# Designing an antibody Fv against LeuO

The target is the probable HTH-type transcriptional regulator LeuO of Salmonella enterica I.

Target sequence (residues cited without a prefix): MPEVKTEKPHLLDMGKPQLRMVDLNLLTVFDAVMQEQNITRAAHTLGMSQPAVSNAVARLKVMFNDELFVRYGRGIQPTARAFQLFGSVRQALQLGAK

Starting Fv (heavy chain H: and light chain L:, each numbered sequentially): VH: EVQLEQSGAELMKPGASVKISCKATGYTITYFRMEWIKQRPGHSLEWIGEINPMFGKAYYNEKVKGKVTFTADASSNTAYMQLSSLTSEDSAVYYCARFTGPFAYWGQGTTLTVSS VL: DIELTQSPATLSVTPGDSVSLSCRASQSVDKYLHWYQQKSHESPRLLIKYASKLESGIPSRFSGSGSGTDFTLSINSVETEDFGVYFCQQDYADISTFGGGTKLDIK

Here is the predicted structure of the unmutated complex.
């Protein structure tokens, strides 16, 4: 299924207007899903229901115009785009937490 | 082409610890979870857990009772499984496999024998 | 944990026979059920993914069917290279599990 051929996402590339309209709560979901790569585990970490996490992921897909995560049962595999966004999302969460 | 090469067979005494390696070639381990599977002689396959190598975040089957620890080293493109306080019940072939949904890529297996 | 029950435990057949192997899940796993072949002293080899999709490089005499709780692996006209043990695996639940295996033997 997904085989990642290009491994090095462009760090710090946060294409416009992708992050200036994003709710910090959605970025928290993105971060948890990147870390867990499993919807059930991410939901537990966030204190959210599985449907709520899935809905947040759907909104992130629309915002970034990318699948971000390909589902395999309860497991997931991040896309190359998701890895590219990860550093910038983490940085945004650190600034927003102030 | 994706390949997973595991460290060689181990003969260990009860109470010892052992570390099994799984070196990946053909891809970068940080982008895919690594699965670990146990097979005792005459038994089926048992999923023992996985690691997300990018974050060092591991998830274990409850049945392993703190028996195993997963780590990964991005610079060597290698995942590791450490087993502690070995008993004869730890004697098995251990496999690593790359998560891609189903397990399409398996290591060749590492035979661990624990005997007094 | 979702339990997978494979039957029969052993099948003895002559090359050229057609066979079906059963895997039953204790609760629905949707289509997240995969089939593997393991020959003596080898690692498992993926045959069928998502209940019915043939893995690249696997002979077309292998096929899979089912969804939910009841799944079947079929081999049309068994060849000598097909003897070994077959396992089903679910990855629907957070803890993945395997069936007990079906051994395919020469009669």
């Amino acid at each position: 299924m997904p085989e990642v051929k290009t491994e090095k996402p462009h760090l710090l590339d946060m294409g416009k207007p992708q992050l200036r309209m994003v709710d910090l709560n959605l970025l928290t979901v993105f971060d948890a899903v990147m870390q867990e790569q499993n919807i059930t585990r991410a939901a537990h970490t966030l204190g959210m229901s599985q449907p709520a996490v899935s809905n947040a992921v759907a909104r992130l897909k629309v915002m970034f115009n990318d699948e971000l995560f390909v589902r395999y049962g309860r497991g997931i595999q991040p896309t190359a785009r998701a890895f590219q966004l990860f550093g910038s999302v983490r940085q945004a969460l650190q600034l927003g937490a102030k | 082409e994706v390949q997973l090469e595991q460290s060689g067979a181990e003969l260990m005494k009860p109470g010892a610890s052992v570390k099994i390696s799984c070196k990946a070639t053909g891809y970068t381990i940080t982008y895919f979870r690594m699965e670990w599977i146990k097979q005792r002689p005459g038994h089926s396959l048992e999923w023992i857990g996985e690691i997300n190598p990018m974050f060092g975040k591991a998830y274990y089957n409850e049945k392993v009772k703190g028996k195993v620890t997963f780590t990964a080293d991005a610079s060597s493109n290698t995942a590791y499984m450490q087993l502690s306080s070995l008993t004869s019940e730890d004697s098995a072939v251990y496999y690593c496999a790359r998560f891609t949904g189903p397990f399409a890529y398996w290591g060749q297996g590492t035979t661990l024998t624990v005997s007094s | 944990d979702i339990e997978l029950t494979q039957s029969p435990a052993t099948l003895s057949v002559t090359p050229g026979d057609s066979v079906s192997l059963s895997c039953r899940a204790s609760q629905s796993v949707d289509k997240y059920l995969h089939w593997y072949q393991q020959k003596s002293h080898e690692s498992p080899r993926l045959l069928i993914k998502y209940a019915s999709k043939l893995e690249s490089g696997i002979p077309s005499r292998f096929s899979g069917s089912g969804s939910g709780t009841d799944f079947t692996l079929s081999i049309n006209s068994v060849e000598t290279e097909d003897f070994g043990v077959y396992f089903c695996q679910q990855d629907y639940a957070d803890i993945s599990t395997f069936g007990g295996g079906t051994k395919l033997d020469i009669k």

All structures and binding effects described here are computed, and none has been measured.

## Round 1

Problem: Does H:Tyr105His + L:Tyr32Asp + L:Tyr92Asn reduce the starting design's affinity for the target?

Solution: No, predicted affinity stays about the same. In CDR-H3, H:His105 loses the tyrosine's hydrogen bond to Glu3. In CDR-L1, L:Asp32 only grazes Gly73, where the ring lay against Tyr72 and Gly73. In CDR-L3, L:Asn92 gains a backbone hydrogen bond to Arg74, which may offset those losses. The starting design stays.

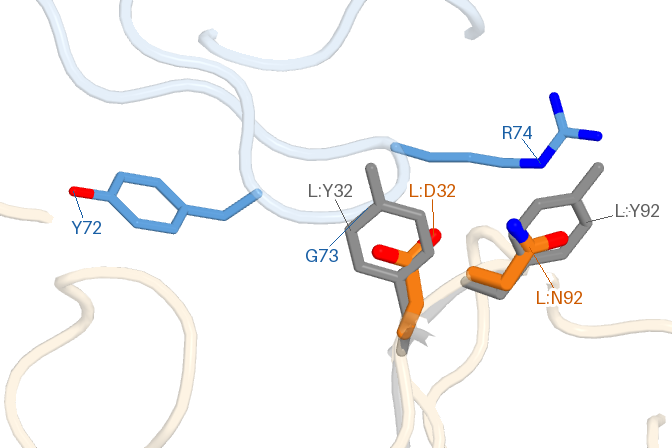
L:Tyr32Asp and L:Tyr92Asn near Tyr72, Gly73 and Arg74, with old side chains gray, new ones orange and target residues blue. Dashes in these pictures mark polar contacts in a single prediction; the text follows the consensus of the predictions, so the two can differ.

## Round 2

Problem: Could H:Asn52His + H:Phe55Tyr boost binding?

Solution: No, it is predicted to reduce binding. Both positions are in CDR-H2, facing a target helix. H:His52 rests against Gln37 but loses the asparagine's hydrogen bond to the Gln35 backbone. H:Tyr55 keeps Gln35 and Phe86 but lets go of Met34. The larger side chains may fit this helix less well, and neither is kept.

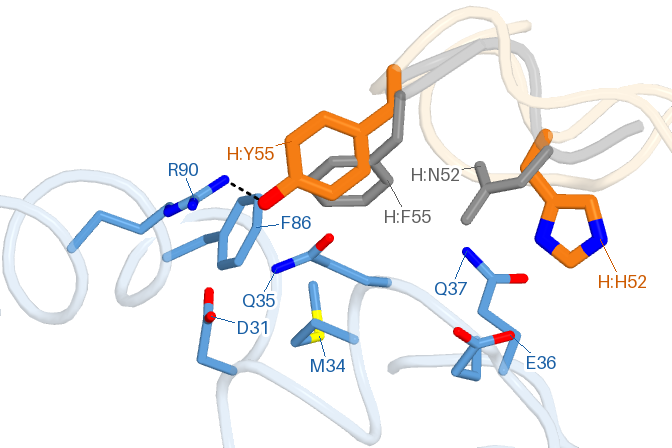
H:Asn52His and H:Phe55Tyr near Met34, Gln35, Gln37 and Phe86.

## Round 3

Problem: How does H:Thr28Arg + H:Phe99Leu + L:Lys49Glu look for binding?

Solution: Unremarkable, with predicted binding about unchanged. H:28 in CDR-H1 makes no lasting contact either way, and framework position L:49 loses only a glancing touch with Met1. In CDR-H3, H:Leu99 gives up the ring's packing against Tyr72 and Gly75. New contacts from H:Trp47 and L:Asp94 to Arg74 may compensate. Nothing is carried forward.

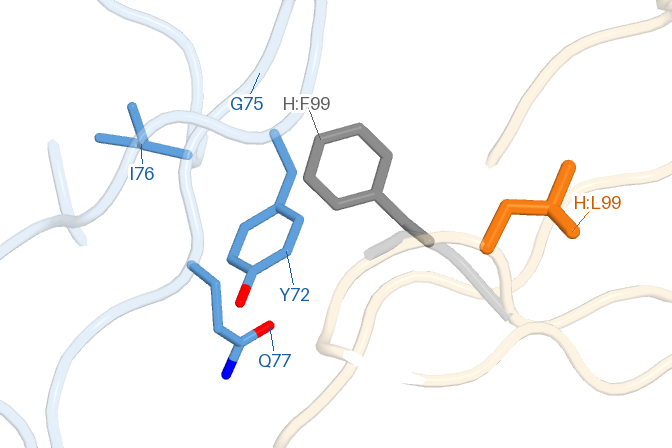
H:Phe99Leu beside Tyr72 and Gly75.

## Round 4

Problem: Does the H:Thr28Phe + H:Thr30Ser + H:Phe55Met variant weaken or strengthen association with the target?

Solution: It is predicted to do neither. H:28 remains out of contact, and H:30 still just brushes Phe83. Flexible H:Met55 retains Gln35 and Phe86 while trading Met34 for Arg90, suggesting that a ring is dispensable here. The starting design remains the best so far.

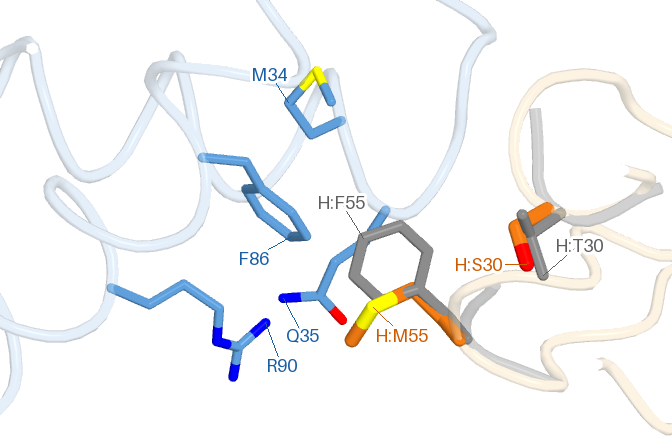
H:Phe55Met and H:Thr30Ser, with Met34, Gln35, Phe86 and Arg90.

## Round 5

Problem: Does H:Phe55Ser + H:Phe99Tyr reduce affinity for the target?

Solution: No, it raises predicted affinity. H:Ser55 gives up Met34 and Phe86 but hydrogen-bonds to the Gln35 backbone, while neighboring H:Met54 picks up Met34. H:Tyr99 keeps the ring's contacts with Tyr72 and Gly75, reaches Arg74 and hydrogen-bonds to the Gly75 backbone. Each substitution supplies a hydroxyl suited to exposed backbone, though their contributions cannot be separated. Both are carried forward.

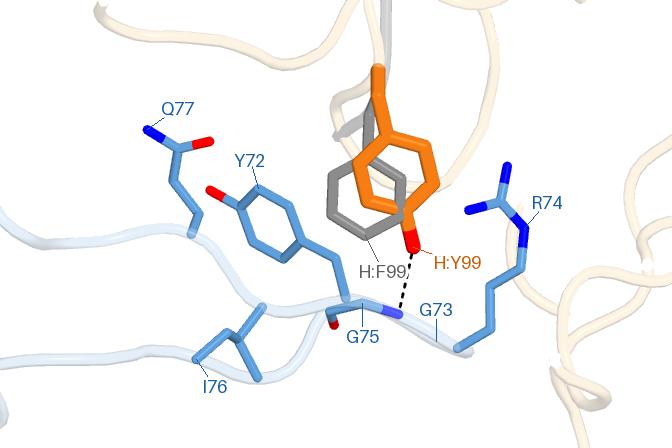
H:Phe99Tyr beside Tyr72, Arg74 and Gly75.

## Round 6

Problem: Could H:Gly101His + L:Tyr92Leu improve on the best design so far?

Solution: No, binding is expected to fall. L:92 hardly meets Arg74 with either side chain. In CDR-H3, H:His101 presses against Tyr72, which glycine only skimmed, but H:Tyr99 loses its packing with Arg74 and Gly75 and its hydrogen bond. The added bulk may push the tyrosine out of place. The pair is dropped.

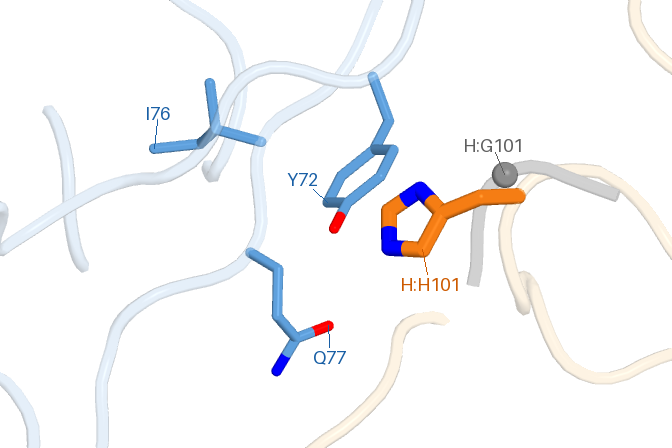
H:Gly101His next to Tyr72.

## Round 7

Problem: How does H:Phe32Tyr + H:Arg33Lys look for binding?

Solution: Promising: predicted binding improves. These CDR-H1 positions change their contacts very little. H:Tyr32 still lies against Gln77, and H:Lys33 keeps both the packing with Gln37 and the hydrogen bond to its backbone. The lysine stays near Arg41 but is no longer close to Arg74, so reduced repulsion between positive charges may contribute. Both substitutions join the best design so far.

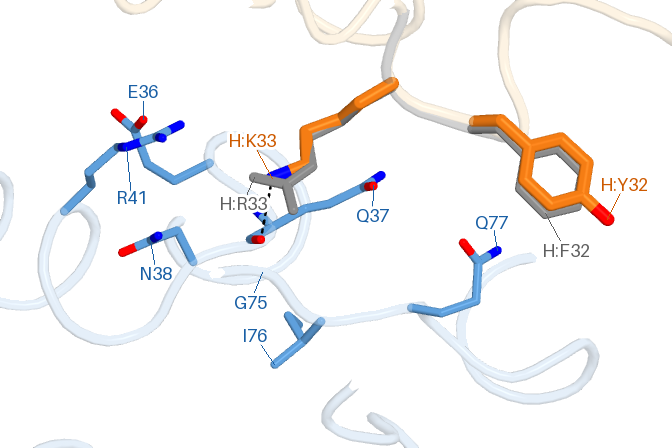
H:Arg33Lys and H:Phe32Tyr near Gln37, Arg41 and Gln77.

## Round 8

Problem: Does the H:Tyr31Trp + H:Tyr99Ser + L:Ser96Asn variant weaken or strengthen the association?

Solution: It weakens it greatly in the prediction, and the variant cannot be placed reliably on the target. Beforehand, H:Tyr31 in CDR-H1 contacts Gln77 and Phe83, and L:Ser96 in CDR-L3 sits against Arg74. Serine seems too short to replace H:Tyr99 along Tyr72, Arg74 and Gly75, but any of the changes could be responsible. All are discarded.

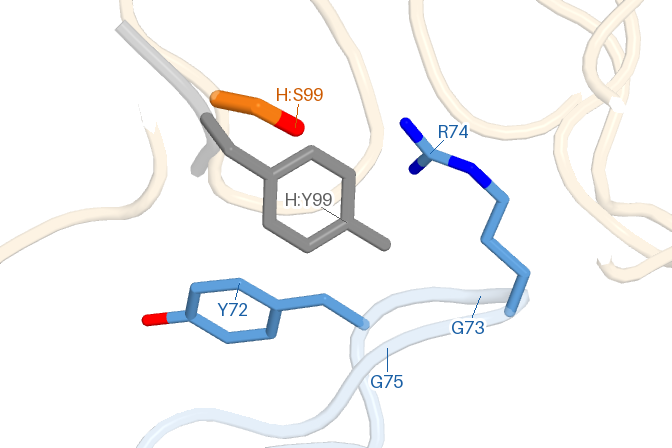
H:Tyr99Ser laid onto the earlier design's pose, beside Tyr72, Arg74 and Gly75.

## Round 9

Problem: Does H:Thr100Gly + L:Tyr92Asn + L:Ser96Val reduce affinity?

Solution: No, computed affinity is much as before. H:Gly100 loses most of the threonine's contact with Tyr72. L:92 stays at the fringe of Arg71 and Arg74, and L:Val96 sits against Arg74 as serine did. Elsewhere, L:Tyr32 gains Arg71 while H:Trp47 loses Arg74, perhaps an even exchange. The round 7 design stays.

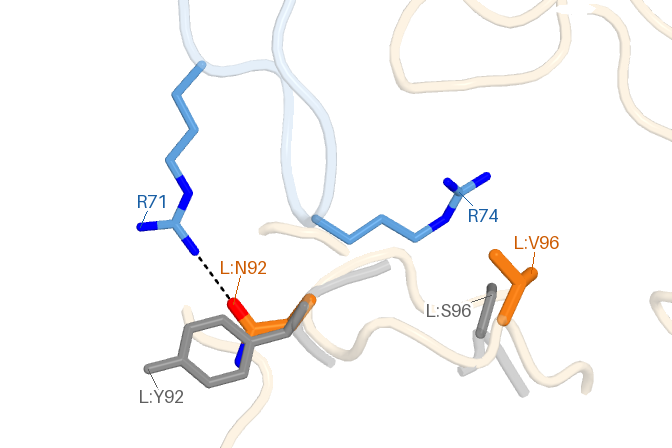
L:Tyr92Asn and L:Ser96Val near Arg71 and Arg74.

## Round 10

Problem: Could H:Tyr31Phe + L:Ser96Phe boost binding?

Solution: No, predicted binding drops sharply, and no dependable complex emerges. H:31 loses only a hydroxyl, and its hydrogen bond to Gln77 comes from its backbone. L:96 gains a whole ring where serine sat against Arg74. Crowding there is the more plausible cause, though unproven. Neither substitution is kept.

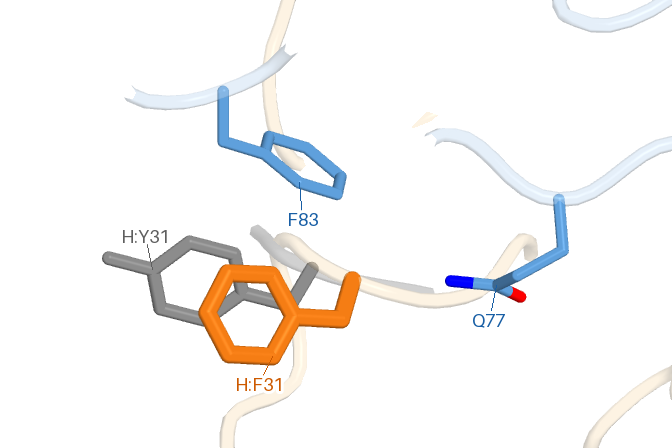
H:Tyr31Phe near Gln77 and Phe83.

## Round 11

Problem: How does H:Tyr32His + L:Tyr92Gly + L:Asp94Gly look for binding?

Solution: Poor; modelled binding deteriorates. H:His32 stays against Gln77 and adds a hydrogen bond to it, while L:92 remains marginal. L:Gly94, however, loses the aspartate's hydrogen bond to Asn38, and H:Thr100 and L:Tyr32 slip off Tyr72. The glycines may also loosen CDR-L3. The variant is set aside.

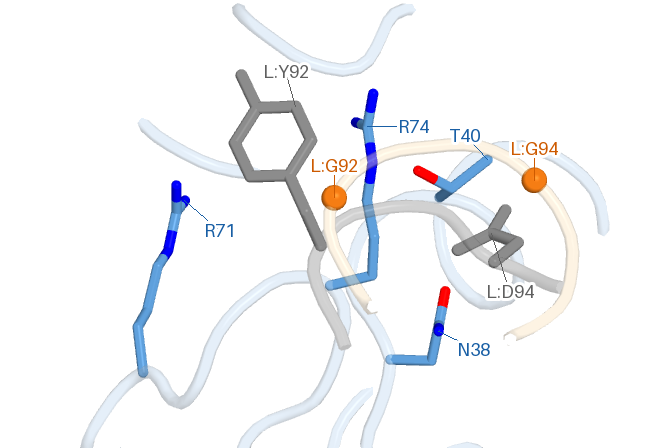
L:Asp94Gly and L:Tyr92Gly near Asn38, Arg71 and Arg74.

## Round 12

Problem: Does the H:Tyr31Ala + H:Tyr59Phe variant weaken or strengthen the association?

Solution: Neither, according to the prediction. H:Ala31 loses Phe83 but keeps the backbone hydrogen bond to Gln77, which needs no particular side chain. In CDR-H2, H:Phe59 lies against Arg41 just as tyrosine did. The ring at H:31 and the hydroxyl at H:59 therefore seem to add little. The round 7 design stays.

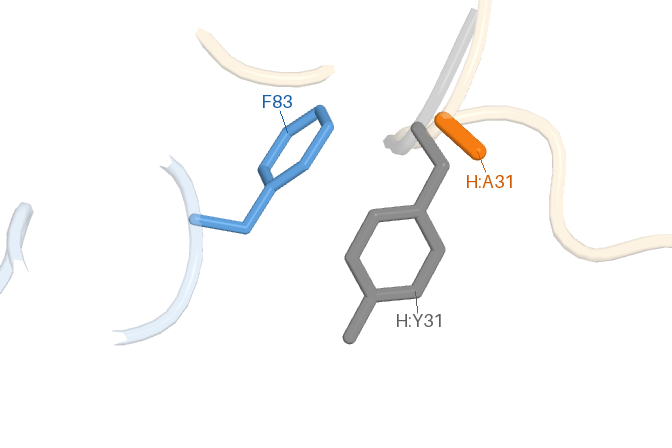
H:Tyr31Ala next to Phe83.

## Round 13

Problem: Does L:Tyr92Asn + L:Ile95Pro + L:Ser96Val reduce affinity?

Solution: No, predicted affinity rises. The substituted positions keep their roles: L:92 skims Arg71 and Arg74, L:95 makes no lasting contact, and L:96 rests against Arg74. Around them, L:Asp94 gains salt bridges to Arg41 and Arg74 and L:Tyr32 reaches Arg71, although heavy-chain packing with Tyr72 and Arg74 thins.

Proline restricts the backbone and may hold L:Asp94 toward the arginines. Round 9 shares the other two substitutions without a gain, but it also includes H:Thr100Gly, so the proline's role remains an inference. All three are carried forward.

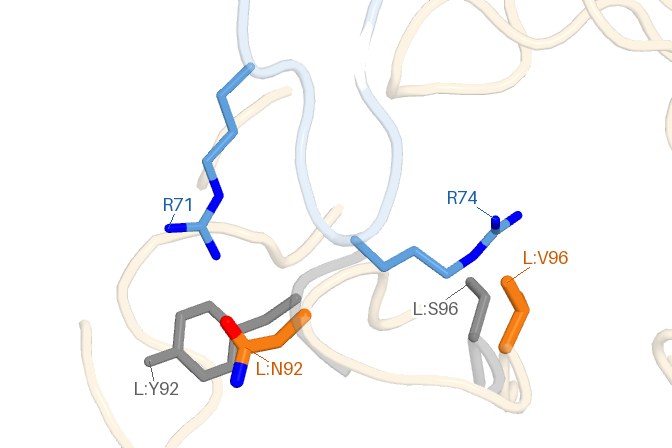
L:Tyr92Asn and L:Ser96Val beside Arg71 and Arg74.

## Round 14

Problem: Could H:Tyr99Lys + L:Tyr32Leu + L:Val96Arg boost binding?

Solution: No, a steep loss is expected, and the binding geometry becomes uncertain. The variant removes tyrosines that flank the target loop, H:Tyr99 at Tyr72 and Gly75 and L:Tyr32 at Arg71 through Gly73. It also adds positive charge near Arg74, whose repulsion could compound the lost packing. The round 13 design stays.

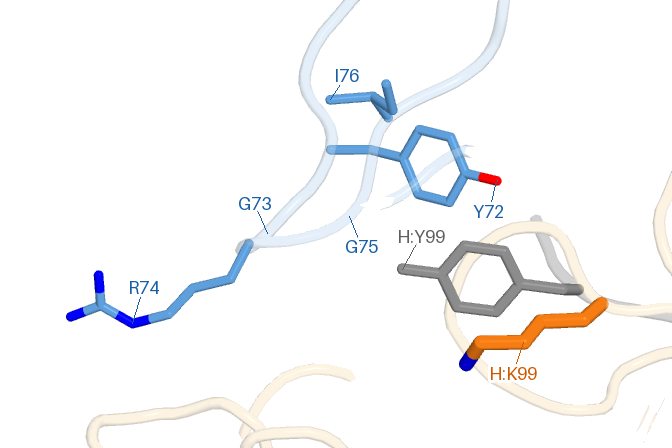
H:Tyr99Lys near Tyr72, Arg74 and Gly75.

## Round 15

Problem: How does H:Tyr99Phe + H:Ala104Asp + L:Asn92Tyr look for binding?

Solution: Very poor; predicted binding deteriorates markedly. H:Phe99 retains Tyr72 but loses Gly75, hydrogen bond included, and L:Tyr50 loses its bond to the Tyr72 backbone. L:92 stays peripheral. This fits a role for the H:Tyr99 hydroxyl, though H:Asp104 could disturb CDR-H3 without touching the target. None is kept.

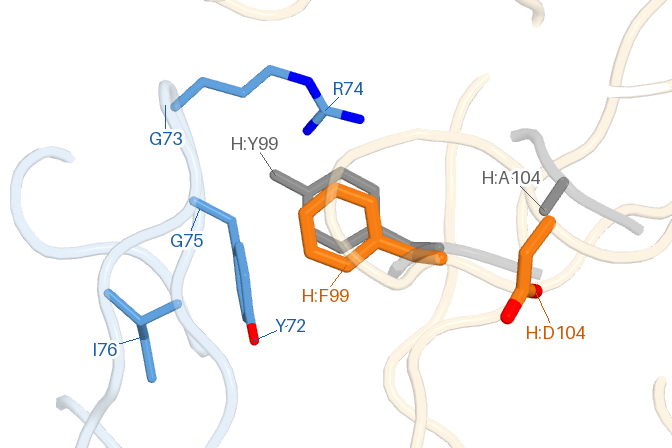
H:Tyr99Phe and H:Ala104Asp, with Tyr72, Arg74 and Gly75.

## Round 16

Problem: Does the H:Lys33Glu + L:Asp94Arg variant weaken or strengthen the association?

Solution: It is predicted to weaken it severely, with no trustworthy placement on the target. Glutamate might seem suited to nearby Arg41 and Arg74, but it cannot donate lysine's side-chain hydrogen bond to the Gln37 backbone. L:Arg94 puts a positive charge where aspartate bonded to Asn38 and paired with those arginines. Either reversal could do harm, and both are dropped.

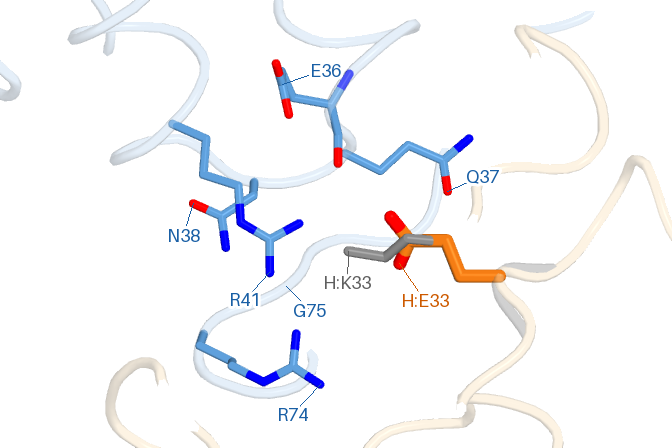
H:Lys33Glu laid onto the earlier design's pose, near Gln37, Arg41 and Arg74.

## Round 17

Problem: Does H:Lys33Arg + H:Tyr99Val reduce affinity?

Solution: Yes, it reduces computed affinity. H:Arg33 keeps Gln37 and adds hydrogen bonds to Tyr72 and the Ile76 backbone. Short H:Val99 touches Tyr72 but loses Gly75, and the salt bridge from L:Asp91 to Arg74 disappears. The new bonds apparently cannot make up for a looser hold on the loop. The best design so far is unchanged.

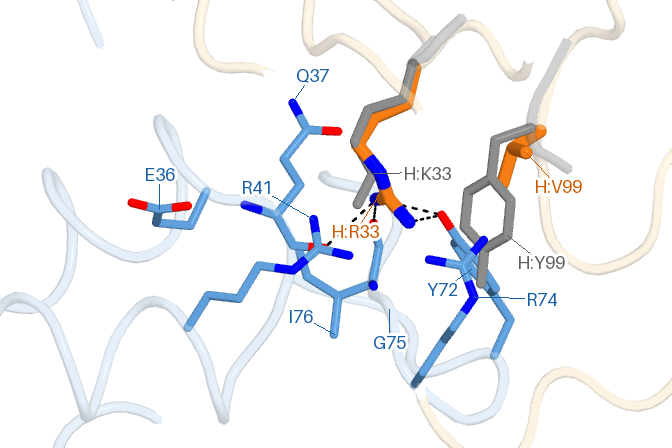
H:Lys33Arg and H:Tyr99Val near Gln37, Tyr72, Gly75 and Ile76.

## Round 18

Problem: Could H:Tyr99Glu + L:Tyr32Arg + L:Asp94Ser boost binding?

Solution: No, it is expected to reduce binding substantially. H:Glu99 forms a salt bridge with Arg74 and hydrogen bonds along the loop, but gives up the ring's packing with Tyr72 and Gly75. L:Arg32 trades its packing for a hydrogen bond to the Gly73 backbone. L:Ser94 loses Asn38, Arg41 and Arg74. The new polar contacts seem insufficient to cover these losses, and the variant is discarded.

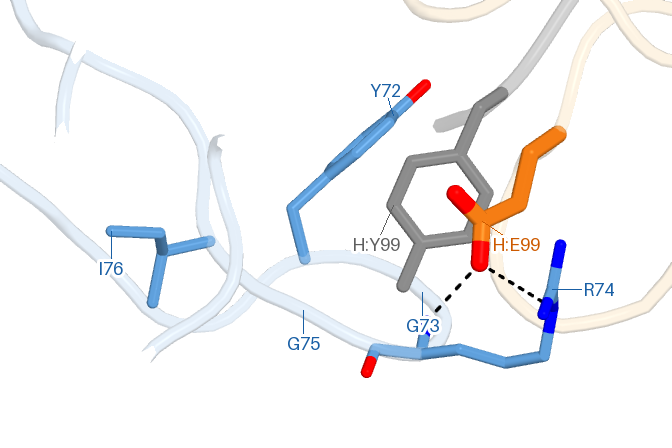
H:Tyr99Glu beside Tyr72, Gly73, Arg74 and Gly75.

## What the target asks of a binder

The best design overall comes from round 13. It carries H:Phe32Tyr + H:Arg33Lys + H:Phe55Ser + H:Phe99Tyr + L:Tyr92Asn + L:Ile95Pro + L:Ser96Val. Its interface is modelled with confidence, and it is predicted to bind far better than the starting design.

Final sequences: VH: EVQLEQSGAELMKPGASVKISCKATGYTITYYKMEWIKQRPGHSLEWIGEINPMSGKAYYNEKVKGKVTFTADASSNTAYMQLSSLTSEDSAVYYCARYTGPFAYWGQGTTLTVSS VL: DIELTQSPATLSVTPGDSVSLSCRASQSVDKYLHWYQQKSHESPRLLIKYASKLESGIPSRFSGSGSGTDFTLSINSVETEDFGVYFCQQDNADPVTFGGGTKLDIK

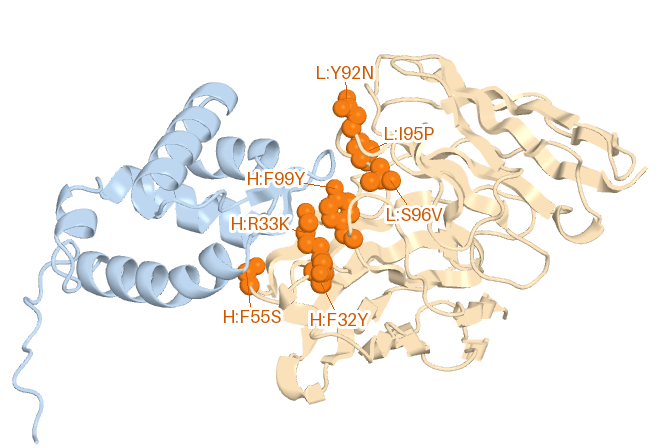
The final complex, with the target pale blue, the binder pale orange and side chains that differ from the start as orange spheres.

The predictions favor tyrosines around the target's Arg71 to Gly75 stretch, at H:99, L:32 and L:50. H:Tyr99 combines packing with a hydrogen bond to the Gly75 backbone, and every variant that replaces it fares worse, though always alongside other changes.

They also favor acidic partners for the target's arginines. H:Glu50 and L:Asp94 pair with Arg41 and Arg74, while H:Glu35 and L:Asp91 add to the hold on Arg74. The preferred CDR-L3 has proline at L:95 and a compact valine at L:96.

Along Met34 to Gln37, the favored design uses H:Asn52, H:Ser55 and H:Lys33 to hydrogen-bond to the target backbone. H:Lys57 pairs with Glu36, and hydrophobic H:Met54 covers Met34, Phe83 and Phe86. H:28 and the ring at H:31 appear to matter little.

Since the substitutions come in groups, the cautions are tentative. The predictions argue against removing H:Tyr99 or L:Asp94, adding bulk at H:52, H:101 or L:96, and bringing more positive charge toward Arg41 and Arg74.